A tryptophan sits in a loop between two helices of our target, at one end of a long, mostly helical surface. The target is an ESX-1 secretion-associated protein from Mycolicibacterium sp. GF69, and our binder has 78 residues in two helices. Nothing here comes from an assay: a model predicts every structure and every effect on binding.

Here is the target: MTLNLEELKKWPPEIADLAQAARDAAANHTDSADFYRSLMRVSTWEGRGAQAAMSAMETSAGDHEAVAENLGRVAATMELVHQDAEDLSRRDDQAHTRRCRHTAGGGRQ

And here is the starting binder, our first lead: MSDAIDLFTKSIKSNSKVAKGTKELLKENKDDEIVELLTSHHGGIKEFTKKVLKNPIKIKEKAKKERFEQLDKLKKKK

We begin by changing binder asparagine 15 to threonine, and the predicted grip loosens. This asparagine, in the first helix, hydrogen bonds to the target's Asn28 and His29 and rests against His64. With threonine, the model cannot place the binder with confidence. The shorter, branched side chain probably cannot serve both polar partners.

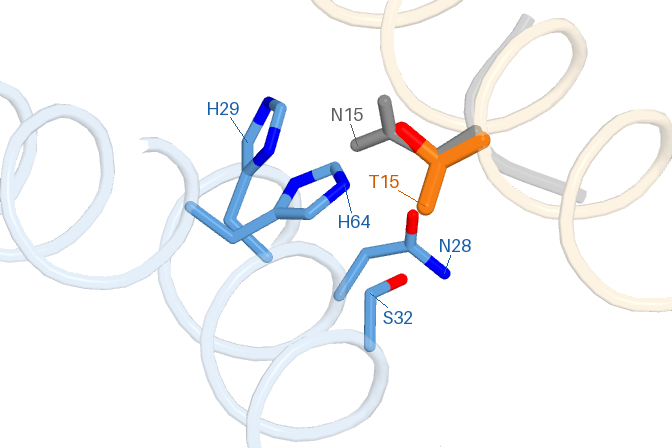
Asparagine 15 to threonine near Asn28, His29 and His64, with the old side chain gray, the new one orange and target residues blue. Throughout, dashed lines are the polar contacts of just the one model drawn; the description keeps to bonds found in a majority of the models.

Next comes asparagine 15 to glutamine, and the binder is expected to bind less readily. Again the placement is uncertain. Glutamine keeps the amide but adds a carbon, which suggests that reach matters as well as chemistry.

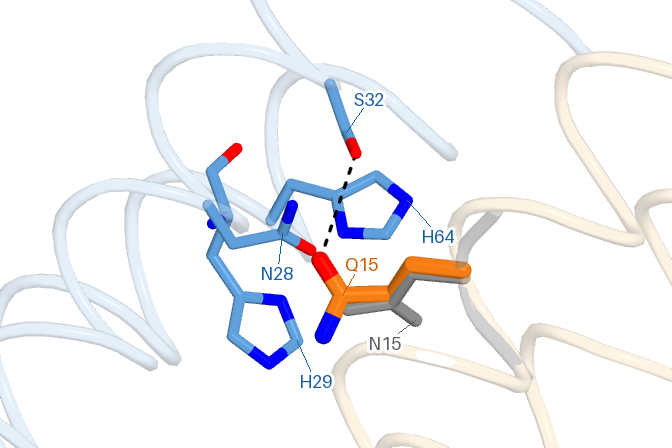
Asparagine 15 to glutamine, with the target's Asn28, His29 and His64.

Set phenylalanine 8 to leucine against the current lead, and the predicted advantage goes to the variant, which we keep. Both side chains lie against the target's Ala21, Ala22, Ala25 and Leu71, so the contacts alone don't explain the gain. Leucine may simply fit this alanine-lined surface more comfortably than a rigid ring.

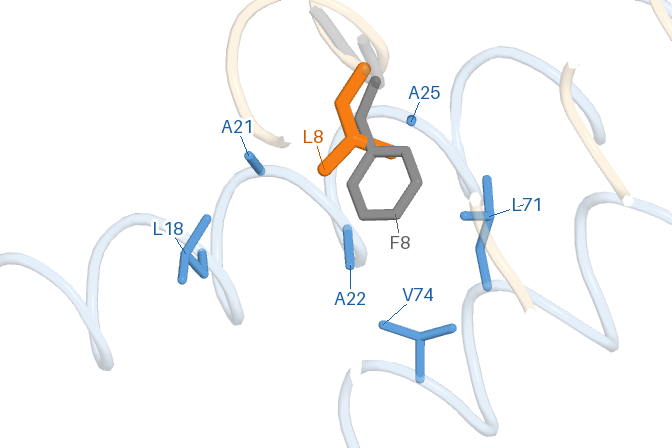
Leucine replacing phenylalanine 8 beside the target's Ala21, Ala22, Ala25 and Leu71.

In the second helix we change proline 56 to threonine. The modelled grip tightens greatly, and this becomes the current lead. Proline touches the target's Val74, while threonine touches both Val74 and Thr77. Elsewhere, binder Lys62 reaches target Trp11, and binder Leu53 leaves target Asn70. Proline has no backbone hydrogen to donate, so removing it may let the helix settle better.

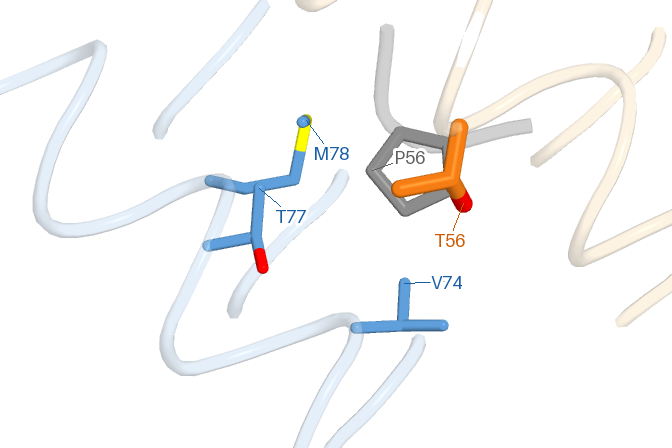
Proline 56 to threonine, facing the target's Val74, Thr77 and Met78.

With leucine 26 to phenylalanine, predicted binding is about as before, so leucine stays. Leucine, in the first helix, meets the target's Leu39 and that loop tryptophan, Trp45. The ring adds Val42, Ser43 and Met57, and a few contacts shift elsewhere. Touching more of the target need not mean holding it better.

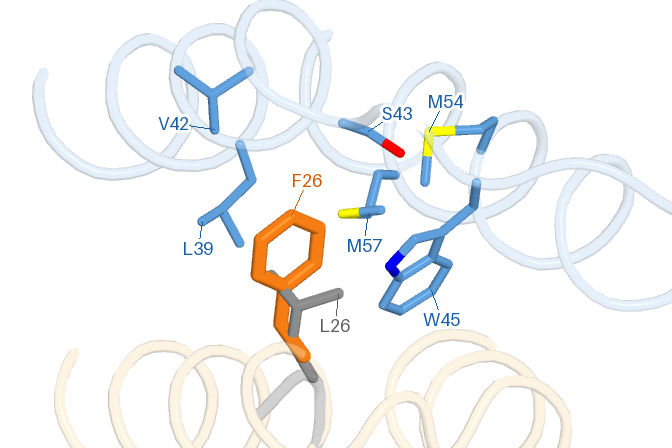
Leucine 26 to phenylalanine among the target's Leu39, Val42, Ser43, Trp45 and Met57.

Now compare alanine 19 to arginine with the current lead. The prediction favors the variant, and we carry it forward. Alanine touches only the target's Phe35. Arginine keeps that contact and also hydrogen bonds to Ser32. Its long stem and polar tip seem well matched to an aromatic ring beside a hydroxyl.

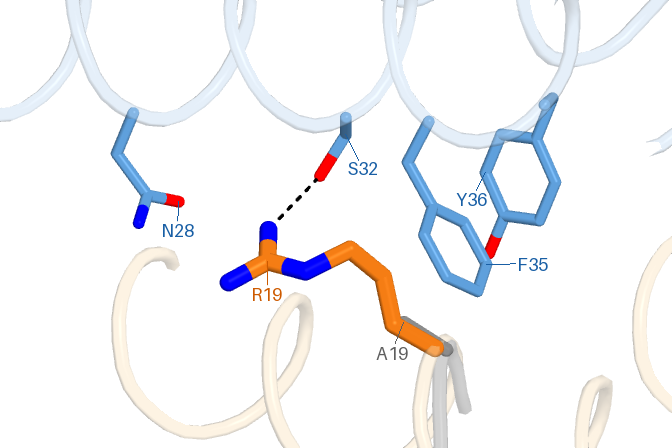
Arginine replacing alanine 19 near the target's Ser32 and Phe35.

This step pairs glutamine 70 to tryptophan with leucine 71 to phenylalanine. The computed grip is about unchanged, and we keep neither. Late in the second helix, tryptophan retains glutamine's contact with the target's Leu88 and adds its Leu8 and Asp92. Phenylalanine gives up leucine's packing against target Leu88 and Arg91, only grazing the latter. The extra aromatic bulk brings no net gain.

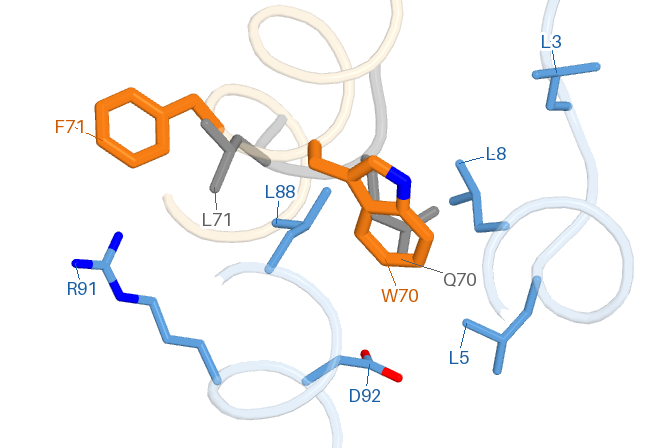
Glutamine 70 to tryptophan and leucine 71 to phenylalanine, with the target's Leu8, Leu88, Arg91 and Asp92.

We then combine asparagine 15 to threonine with alanine 63 to valine. The binder is predicted to bind less readily, so both are dropped. Threonine leans on the target's Asn28 but loses the hydrogen bonds to it and His29. Valine keeps alanine's contact with target Trp11 and adds Val81, while binder Arg19 picks up a bond to Asn28. The earlier result makes threonine the likely cause, though valine is not tested alone.

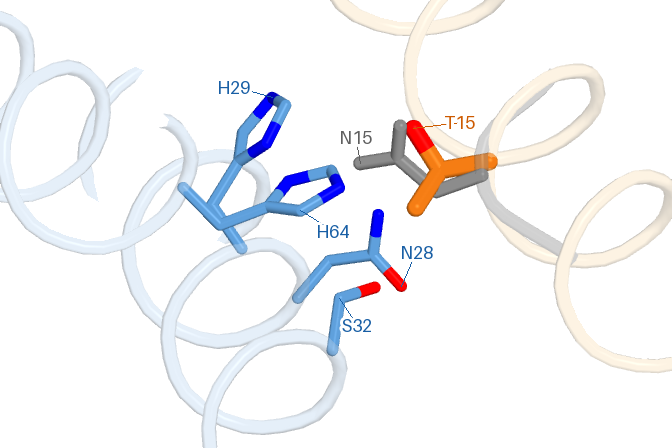
Asparagine 15 to threonine, shown with the target's Asn28, His29 and Ser32.

Lysine 73 to glutamine, weighed against the current lead, is a predicted tie, and lysine stays. Either residue just brushes the target's Leu3, so the charge at this edge appears to matter little.

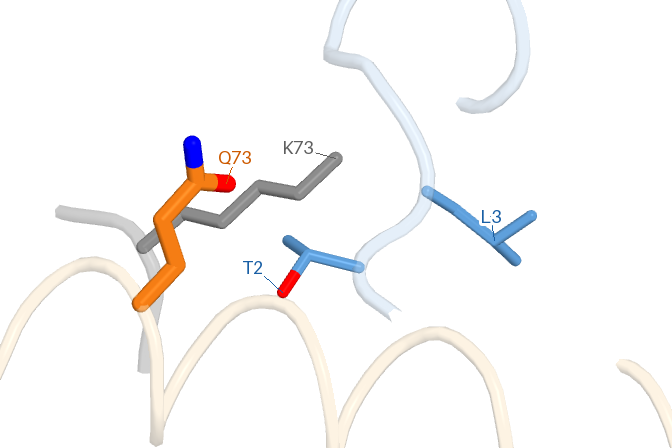
Lysine 73 to glutamine beside the target's Thr2 and Leu3.

Changing leucine 26 to valine leaves the modelled grip much as it was, and we retain leucine. Its packing against the target's Leu39 gives way to faint contact with Leu39 and Met57. With both a larger and a smaller hydrophobic residue tolerated, this position looks forgiving about size.

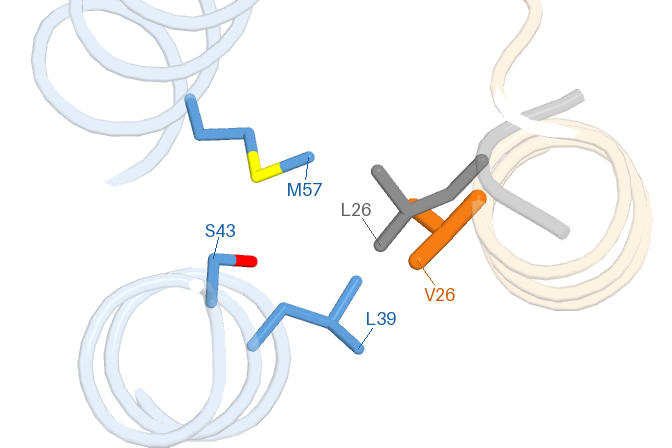
Valine replacing leucine 26 near the target's Leu39, Ser43 and Met57.

With threonine 49 to tyrosine, the binder should bind less readily, the model says, so we discard it. Threonine, midway along the second helix, only skims the target's Val67 and Asn70. Tyrosine lies against Asn70 and hydrogen bonds to it, and binder Ile45 gains target Val67. These additions don't explain the loss, though the big ring may be awkward to accommodate.

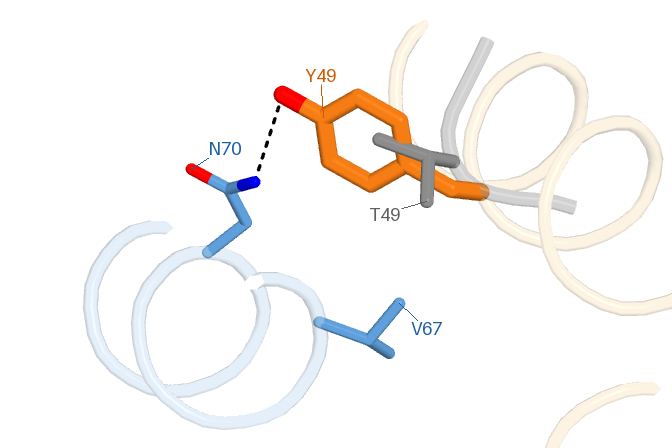
Threonine 49 to tyrosine, opposite the target's Val67 and Asn70.

Next door, phenylalanine 48 to leucine draws level with the current lead in predicted binding and is not adopted. The ring rests on the target's Leu71, whereas leucine only grazes His29 and Val67. Binder Ile45, Thr49 and Val52 gain contacts with target Val67, Asn70 and Val74, respectively, perhaps making up the difference.

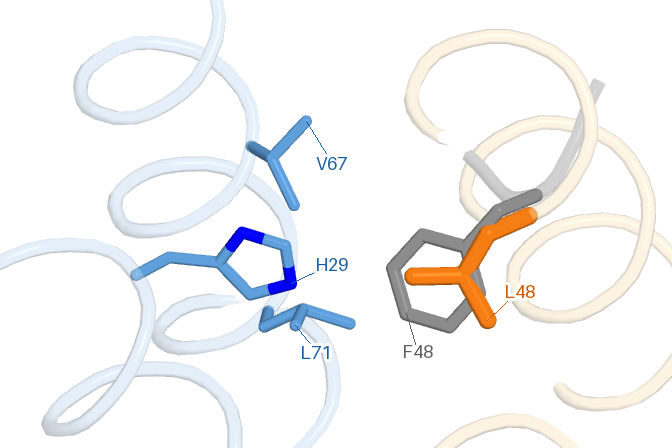
Phenylalanine 48 to leucine, with the target's His29, Val67 and Leu71.

We alter arginine 67 to asparagine, and the expected grip holds about steady, so arginine remains. Arginine forms a salt bridge with the target's Asp84 but also sits near its positively charged Arg91. Asparagine gives up both and touches Leu88, while binder Glu66 leaves target Leu3. Losing an attraction and a repulsion together may roughly cancel.

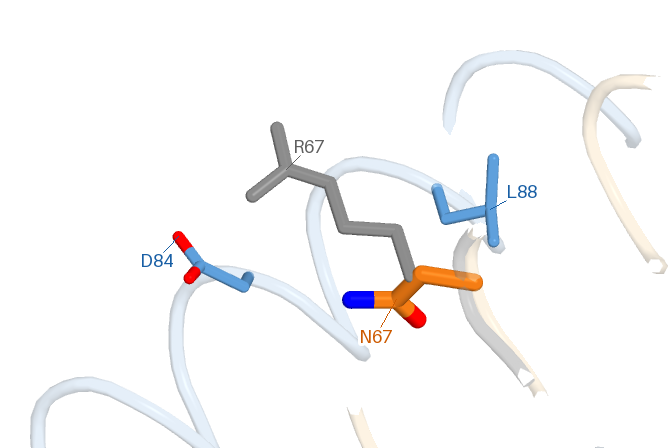
Asparagine replacing arginine 67 near the target's Asp84 and Leu88.

Take isoleucine 34 to phenylalanine: the binder is predicted to bind far less readily, and we reject it. Early in the second helix, isoleucine packs against the target's Ala53 and Met57. The ring keeps both and adds Trp45. Among several shifts elsewhere, binder Asn29 bonds to Trp45, while binder Asp31 loses its hydrogen bond to the backbone of target Ala50. The ring plausibly crowds this corner and displaces its neighbors.

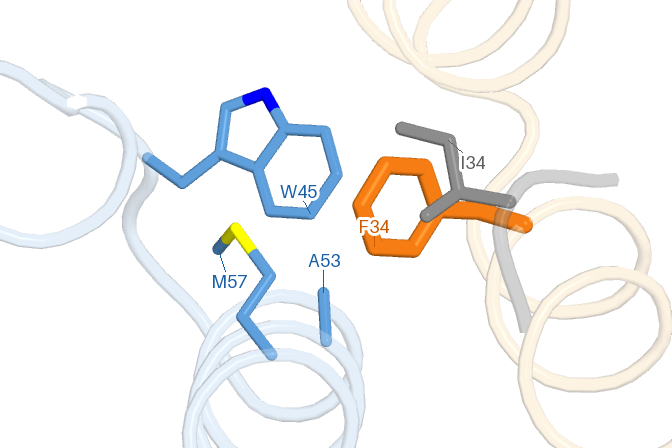
Isoleucine 34 to phenylalanine among the target's Trp45, Ala53 and Met57.

Leucine 71 to phenylalanine, on its own, ties with the current lead in the prediction, so leucine stays. Packing against the target's Leu88 and Arg91 disappears, and the ring finds no lasting partner. Those contacts apparently contribute little.

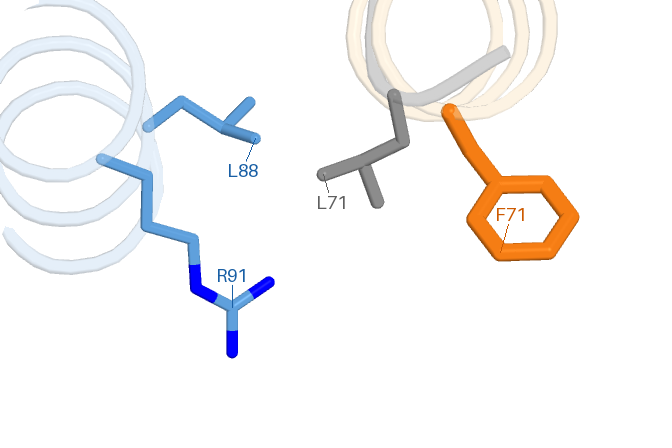
Leucine 71 to phenylalanine beside the target's Leu88 and Arg91.

Now we make asparagine 15 to serine together with lysine 78 to threonine. The predicted grip loosens, and neither is kept. Serine trades the hydrogen bonds to the target's Asn28 and His29 for glancing contacts with them, Ser32 and His64. Position 78, at the binder's tail, makes no steady contact either way. Suspicion therefore falls on serine, probably too short to bridge the pair.

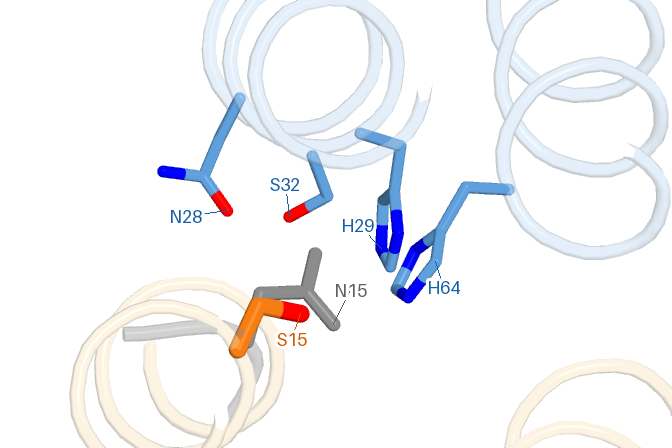
Asparagine 15 to serine, with the target's Asn28, His29, Ser32 and His64.

With aspartate 31 to lysine and histidine 42 to arginine, both in the second helix, the binder is expected to bind more readily, and we keep both. Aspartate touches the target's Gly49 and bonds to the backbone of Ala50. Lysine stretches along Trp45, Gly49, Ala50 and Ala53 and bonds to the backbone of Glu46. At position 42, a hydrogen bond to target Asp63 becomes a salt bridge, with new packing against Thr59. Binder Ile34, meanwhile, loses target Ala53 and Met57. Long, positive side chains plausibly suit these spots near acidic residues, but we cannot divide the credit.

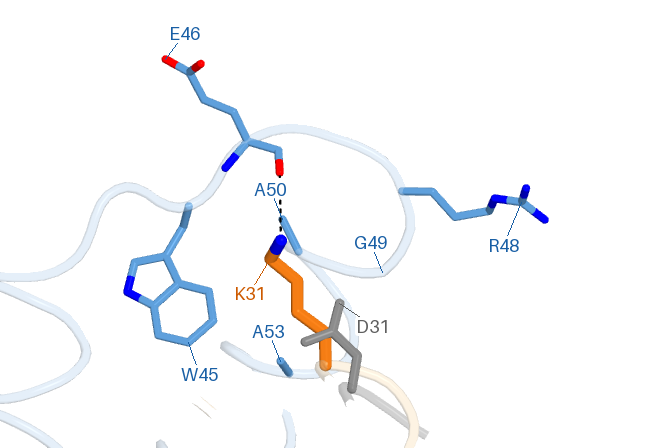
Aspartate 31 to lysine, with the target's Trp45, Glu46, Gly49, Ala50 and Ala53.

That gives our best design, carrying Leu8, Arg19, Lys31, Arg42 and Thr56. It is predicted to bind far better than the start, and the model is confident of its interface.

Its sequence is: MSDAIDLLTKSIKSNSKVRKGTKELLKENKKDEIVELLTSHRGGIKEFTKKVLKNTIKIKEKAKKERFEQLDKLKKKK

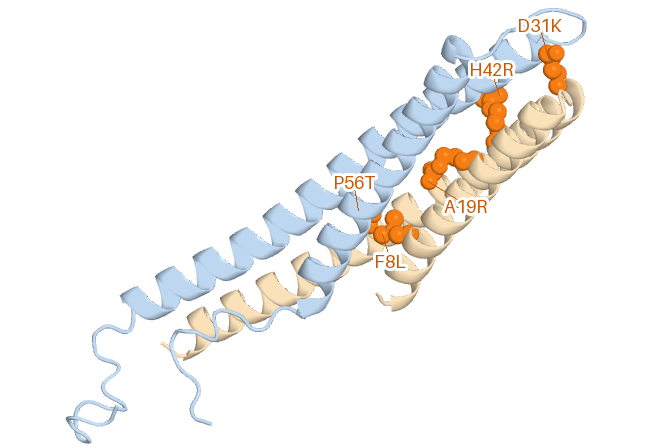
The final complex, with the target pale blue, the binder pale orange and the side chains that differ from the start as orange spheres.

So what does this target want? Along the binder's first helix, the predictions favor leucine at 8 against the target's alanines, asparagine at 15 to bond with its Asn28 and His29, and arginine at 19 beside its Ser32 and Phe35. Along the second, they strongly favor threonine over proline at 56, facing target Val74. They also favor, as a pair, lysine at 31 along the target's Trp45 loop and arginine at 42 opposite its Asp63.

Binder positions 26, 48, 67, 71 and 73 tolerate the substitutions tried. The predictions argue against replacing asparagine 15, against tyrosine at 49, and strongly against phenylalanine at 34. On this surface they favor side chains of the right reach and polarity over added aromatic bulk.